The binder, a nanobody, covers a patch of helices and adjoining loops on an anti-sigma factor antagonist from Streptomyces. The surface is largely nonpolar, with several arginines along its edges. All structures and outcomes here come from computer prediction, and none is a laboratory measurement.

Target sequence: MTPPANPHARTRSSGRFTVVEVTGEIDLATADLLAEHLDAASRRETPDVLVDLRRVEFFDCSGLRALCRAEERARRGGGRLRLVVEGRAVRRLLVAARLTDRFPPLAEIPGEEPEFEE

Starting nanobody, numbered sequentially along the chain: QVQLQESGGGVVGPGGSLRLACAFSGRTSDILLIAWFRQTPGEERDFVAAIGLEGGDTSYGDFVEGRFTITRDNAKNTVNLQMNFLKPEDTADYYCAAFTIDPGGDADFYWGQGTQVTVSS

This is the structural model for those sequences.
């Protein structure tokens, strides 16, 4: 069952994907609101979760912990969890933590319209 | 279990410099990165900088604008934050934090007690 949207997280479908859209600031005070949606998305049988971080205004290590816990759950369920990332801050944090292999970054949600060159 | 102790905070004038240190101990082999955050009263904690302990890769918050440098000394189990060209808006409690992943894949987060930095005009 999909949790109701909150100020920081909203879950929707995109084809076979479960998309968790993240907004606002993800820090120690708000990470549980994100985790609620990640837990629900990752507990499905054979989950295919995309966490959309393109609109997040701030993201720290409490957010990384939530992502790691949800990714582990999705993997144990035979599925996967991947990230959609645009900004440098999230990417640099993933590199510093050596998590880019665990979280291969995507520039956009597969099957939705990409940005065009010229 | 991981323990963290910050030091090096103090009072400095605008344009001045401070060097913060974070000493970490305990299950240090589980630590993937050490980060600095800062917090003003009534505000959320802001990311300042992080450094990976194995590879040495760094990440900085946008407001840093090249003024701070995070470095590590793995032999001494310390991470330092060199803060230059300090501004009044840098006034905050500065916390170090350790991001850990244990052999079972569990992620966890440990905080120090904080050190105050005051930049007075």
């Amino acid at each position: 069952m999909t949790p109701p949207a909150n100020p920081h997280a909203r879950t929707r479908s995109s084809g076979r994907f479960t998309v968790v859209e993240v907004t606002g600031e993800i820090d120690l005070a708000t990470a549980d609101l994100l985790a609620e949606h990640l837990d629900a998305a990752s507990r499905r049988e054979t989950p295919d979760v995309l966490v959309d971080l393109r609109r997040v205004e701030f993201f720290d290590c409490s957010g990384l912990r939530a992502l790691c816990r949800a990714e582990e759950r999705a993997r144990r369920g035979g599925g996967r969890l991947r990230l959609v990332v645009e900004g440098r801050a999230v990417r640099r944090l993933l590199v510093a933590a050596r998590l880019t292999d665990r979280f291969p970054p995507l520039a956009e949600i597969p099957g939705e319209e990409p940005e065009f060159e010229e | 279990q991981v323990q963290l102790q910050e030091s090096g905070g103090g009072v400095v004038g605008p344009g001045g410099s401070l060097r913060l240190a974070c000493a970490f101990s305990g299950r240090t082999s589980d630590i993937l990165l050490i980060a600095w955050f800062r917090q003003t009263p009534g505000e959320e904690r802001d990311f300042v900088a992080a450094i990976g302990l194995e590879g040495g890769d760094t990440s900085y918050g946008d407001f840093v604008e090249g003024r701070f440098t995070i470095t590590r000394d793995n032999a001494k189990n310390t991470v330092n934050l060199q803060m230059n060209f300090l501004k009044p808006e840098d006034t905050a409690d500065y916390y170090c934090a350790a991001f850990t992943i244990d052999p079972g894949g569990d992620a966890d987060f440990y905080w120090g007690q904080g050190t105050q930095v005051t930049v007075s005009s």

At the start, CDR3 lies along the target helix bearing Cys61, Arg65 and Arg69. CDR1 and CDR2 meet the stretch around target Ala96, while framework aromatics cover target Leu28 and Phe58.

## Candidate 1: A107I and F109V

The predicted outcome of A107I with F109V is a large loss in engagement of the target. In the starting CDR3, Ala107 rests against target Arg65 and Cys68 and hydrogen-bonds through its backbone to Arg69, while binder Phe109 covers target Cys61 and Arg65. With both replaced, the nanobody finds no reliable placement. Isoleucine may crowd the helix, or valine may fall short of it, but the pair cannot be separated. Neither is kept.

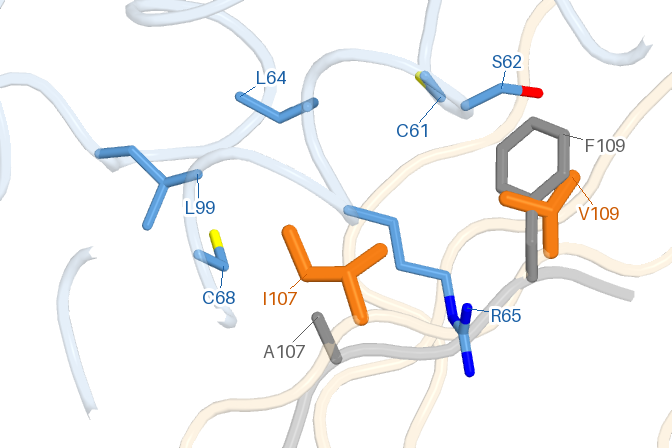
A107I and F109V near target Cys61, Arg65 and Cys68, with old side chains gray, new ones orange and target residues blue. The close-ups each come from a single predicted structure, whose polar contacts are dashed; a bond that most other predictions lack is treated as absent in the text.

## Candidate 2: G52V and F99M

According to the prediction, G52V with F99M makes the binder much worse at holding the target. Gly52 in CDR2 only grazes target Ala96, whereas Phe99 in CDR3 nestles among target Cys61, Leu64, Arg65, Ala97 and Leu99. The variant's position is too uncertain to read contacts from. Trading a rigid ring for flexible methionine could loosen this cluster, though the added valine could also be responsible. Both are dropped.

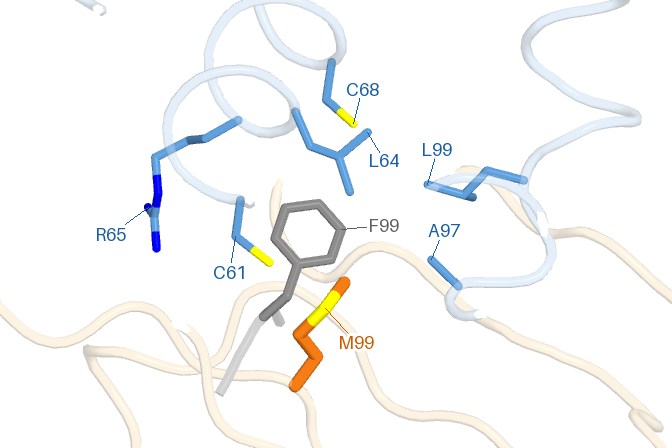
F99M among target Cys61, Leu64, Arg65, Ala97 and Leu99.

## Candidate 3: D106E and D108E

Consider D106E with D108E, both in CDR3. Together they leave predicted binding essentially unchanged. Binder Asp106 sits near target Glu72, a like charge, whereas Glu106 just brushes target Arg69 and Arg76. Binder Glu108 keeps the aspartate's salt bridge to target Arg65 and adds Arg69. This looks favorable, so the contacts do not explain the flat result. The starting design stays.

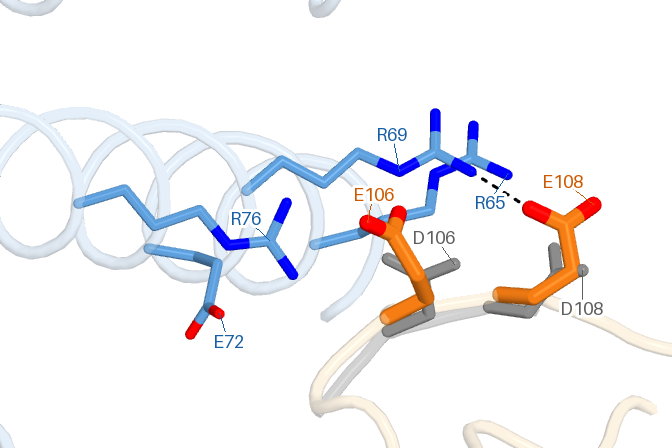
D106E and D108E beside target Arg65, Arg69, Glu72 and Arg76.

## Candidate 4: L33H

The L33H form of the binder is predicted to grip the target far less tightly. Leu33 in CDR1 lies against target Ala96 and Ala97, and with histidine there no dependable complex emerges. Two alanine side chains offer a polar ring no hydrogen-bonding partner, which may be the difficulty. Leucine stays.

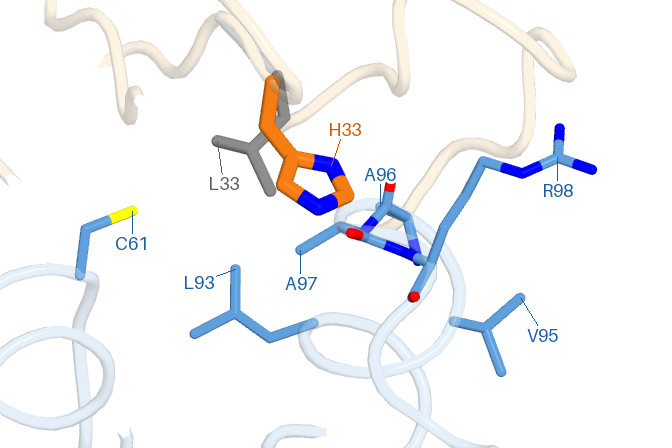
L33H near target Ala96 and Ala97, with the variant laid onto the earlier design's pose.

## Candidate 5: L33W

For L33W, the modelled interface is much poorer than that of the running best. Again the leucine's contact with target Ala96 and Ala97 gives way to an uncertain placement. Tryptophan is amply hydrophobic, so taken with histidine, it suggests that this spot needs a compact aliphatic shape. The edit is dropped.

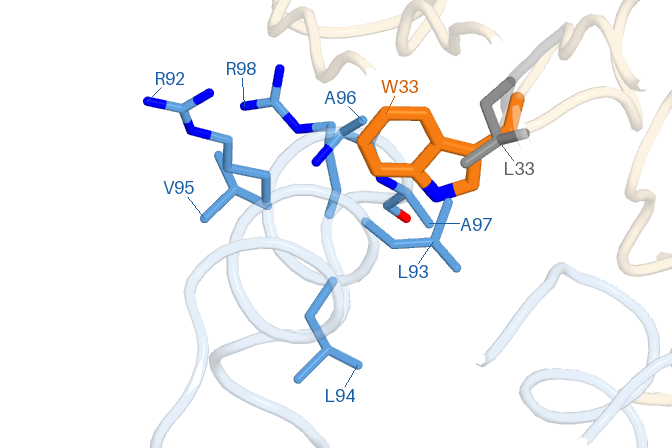
L33W near target Ala96 and Ala97, with the variant laid onto the earlier design's pose.

## Candidate 6: D106Y and F109L

The D106Y and F109L variant is predicted to bind far more avidly than the running best. Tyrosine removes the negative charge near target Glu72, and both lies against and hydrogen-bonds to target Arg69. Binder Leu109 retains the phenylalanine's contacts with target Cys61 and Arg65 and adds Ser62. Relieved repulsion and a closer fit could each contribute, and this candidate cannot divide the credit. It becomes the running best.

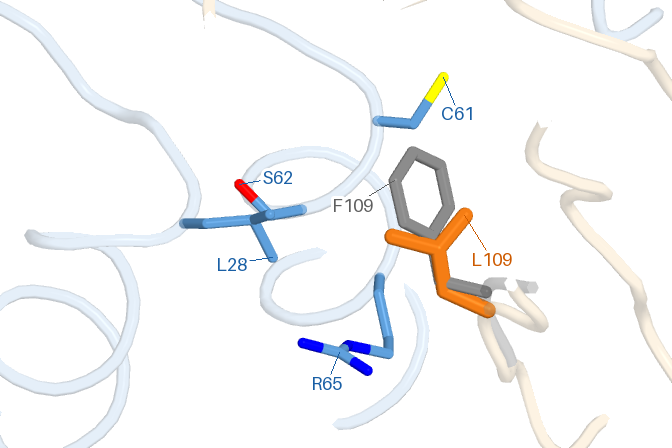
F109L beside target Leu28, Cys61, Ser62 and Arg65.

## Candidate 7: A107F

The computed outcome of A107F is a large loss in engagement. The CDR3 backbone still hydrogen-bonds to target Arg69, but the ring meets target Cys68 and Arg102 and gives up the alanine's contact with Arg65. Together with the earlier isoleucine, this suggests little room where the loop hugs the helix. Alanine stays.

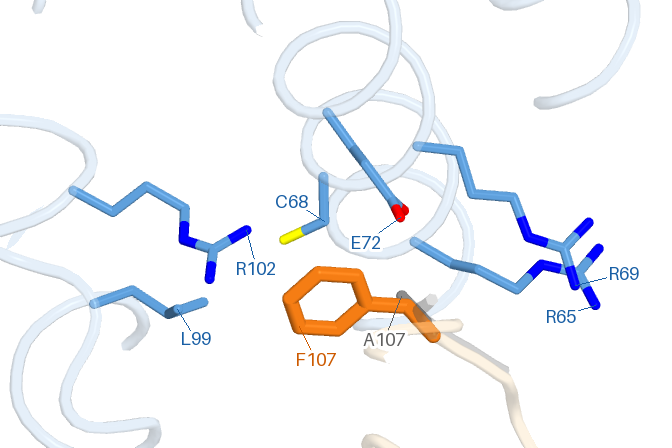
A107F near target Arg65, Cys68, Arg69 and Arg102.

## Candidate 8: G105I

In the prediction, G105I makes the binder much worse at holding the target. Gly105 in CDR3 skims target Glu72 and Arg102, while isoleucine skims only Glu72. Elsewhere, binder Leu32 gains contact with target Ala97. These small shifts do not explain the loss; perhaps the loop needs a backbone conformation that glycine adopts easily. Glycine stays.

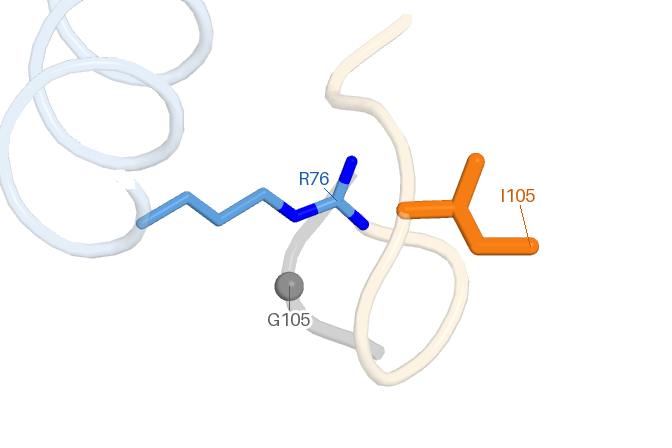
G105I near target Arg76, with the old binder laid onto the new pose.

## Candidate 9: Y106H

Next comes Y106H, which makes no appreciable difference to predicted binding. Histidine still lies against target Arg69, but now also touches Glu72 and moves the hydrogen bond there. Binder Leu32, Phe99 and Ile101 gain packing, while binder Asp108 loses its salt bridge to target Arg65 and binder Asp57 leaves target Val95. The exchanges may roughly cancel, and tyrosine is retained.

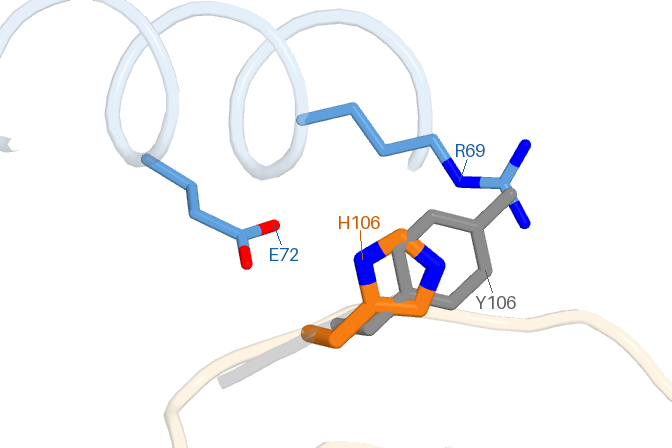
Y106H beside target Arg69 and Glu72.

## Candidate 10: D57V

The D57V form is expected to grip the target less tightly. In CDR2, aspartate and valine both rest on target Val95 and Ala96. The variant even adds a backbone hydrogen bond from binder Thr58 to target Arg92, and packing of binder Phe99 on target Ala97. The contacts leave this loss unexplained, and aspartate stays.

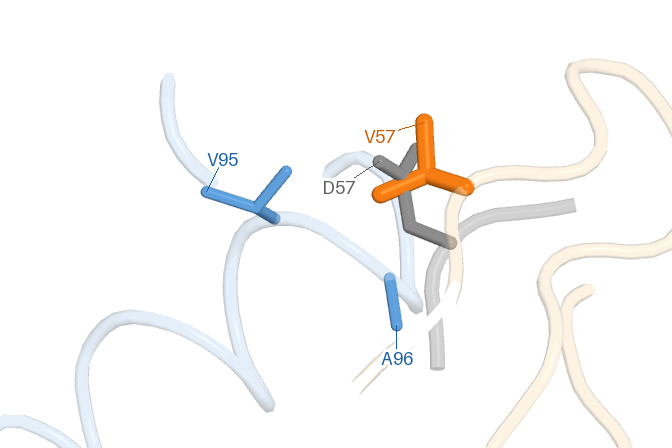
D57V beside target Val95 and Ala96.

## Candidate 11: L32R

For L32R, the modelled interface is better than that of the running best. Leu32 in CDR1 hardly reaches target Ala96 and Ala97, but arginine lies along Ala97 and hydrogen-bonds to the backbone of Ala97 and Arg98. Its length and hydrogen-bond donors probably suit the exposed carbonyls there. Binder Phe99 and Ile101 also gain packing, and framework Glu44 no longer sits near the like-charged target Asp27. The edit is carried forward.

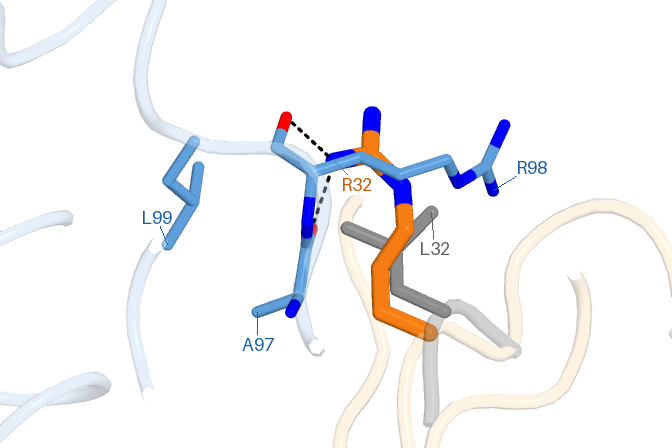
L32R beside target Ala97, Arg98 and Leu99.

## Candidate 12: R32F

The R32F variant is predicted to bind less avidly than the running best. Phenylalanine leans on target Arg98 but loses the Ala97 contact and the backbone hydrogen bonds. Since leucine also trails arginine, the advantage seems to come from polar bonding more than bulk. Arginine stays.

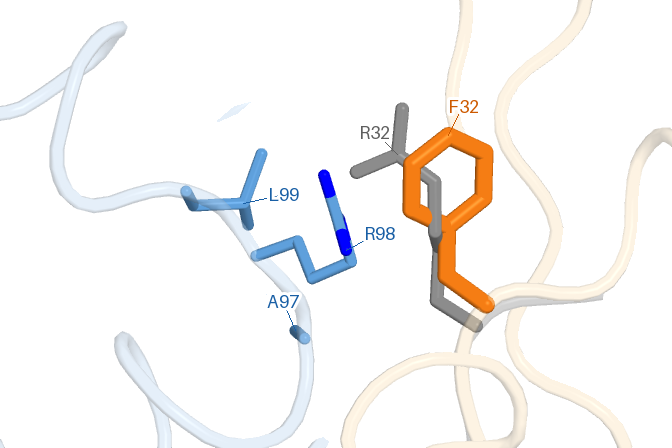
R32F beside target Ala97, Arg98 and Leu99.

## Candidate 13: E54Q and L109F

The predicted outcome of E54Q with L109F is a loss in engagement. Glu54 in CDR2 packs against target Arg98 and forms a salt bridge with it, which glutamine reduces to a hydrogen bond. Binder Phe109 touches target Cys61, Ser62 and Arg65, just as leucine does. Elsewhere, binder Phe37 and Phe99 lose contacts and Phe47 gains one. Either the missing charge or the larger ring could be responsible, and neither edit is kept.

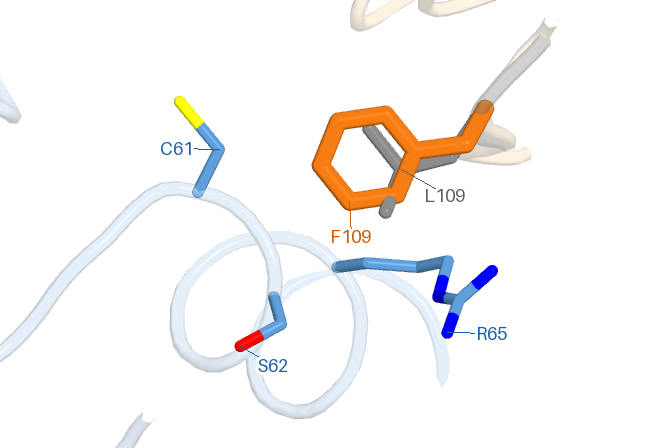
L109F beside target Cys61, Ser62 and Arg65.

## Candidate 14: Y106D

By the prediction, Y106D makes the binder worse at holding the target. Restoring aspartate removes the hydrogen bond to target Arg69 and the packing on Arg69 and Glu72, and puts a negative charge back beside Glu72. This single reversal suggests that tyrosine supplied at least part of the gain in candidate 6. Tyrosine stays.

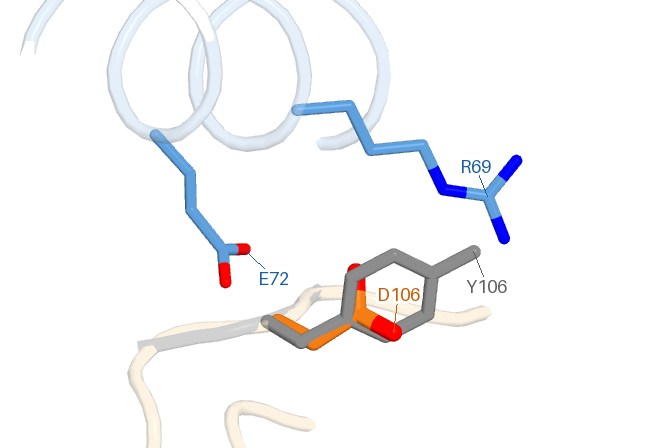
Y106D beside target Arg69 and Glu72.

## Candidate 15: Y106R

Now take Y106R, which leaves predicted binding about where it is. Arginine replaces the tyrosine's contacts with a salt bridge to target Glu72, but sits near the like-charged Arg69, and binder Ile101 loses contact with target Leu99. With tyrosine, histidine and arginine all comparable, the main requirement seems to be a sizeable polar residue that is not acidic. Tyrosine is retained.

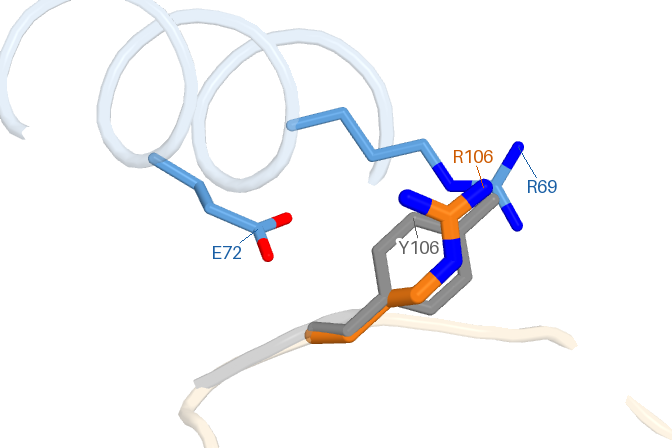
Y106R beside target Arg69 and Glu72.

## Candidate 16: A35I

The A35I form is predicted to grip the target more tightly. Ala35, at the end of CDR1, scarcely reaches target Cys61, whereas isoleucine packs against it. Filling that gap with a nonpolar side chain apparently outweighs two lost contacts, binder Phe99 with target Ala97 and binder Leu109 with target Ser62. The edit is kept.

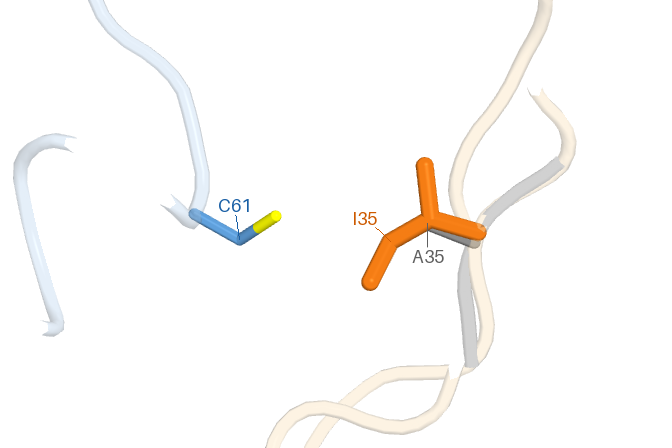
A35I beside target Cys61.

## What the target wants

The best design overall carries L32R, A35I, D106Y and F109L. Its interface is confidently modelled, and it is predicted to bind far better than the starting nanobody.

Final sequence: QVQLQESGGGVVGPGGSLRLACAFSGRTSDIRLIIWFRQTPGEERDFVAAIGLEGGDTSYGDFVEGRFTITRDNAKNTVNLQMNFLKPEDTADYYCAAFTIDPGGYADLYWGQGTQVTVSS

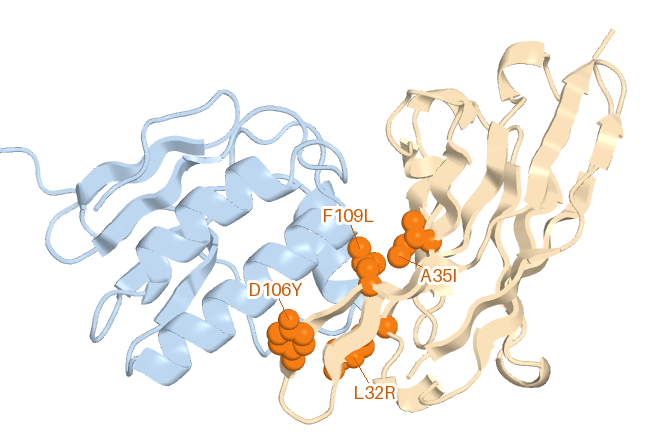
The whole final complex, with the target pale blue, the binder pale orange and side chains that differ from the start as orange spheres.

The predictions favor a nonpolar core around target Cys61, made from binder Ile35, Phe37, Phe99 and Leu109, with binder Leu33 covering target Ala96 and Ala97. Of these, only positions 33 and 35 are tested alone.

At the rim, they favor polar partners. Binder Arg32 bonds to the target backbone at Ala97 and Arg98, and tyrosine, histidine or arginine at binder position 106 faces target Arg69 and Glu72. Binder Glu54 and Asp108 pair with target Arg98 and Arg69 respectively, though their individual worth is untested.

The predictions argue against bulk at binder Gly105 and Ala107, histidine or tryptophan at 33, valine at 57, a purely nonpolar residue at 32, and aspartate at 106. Added size seems to pay where it fills a gap or reaches a bonding partner, and to cost where the nanobody already fits closely.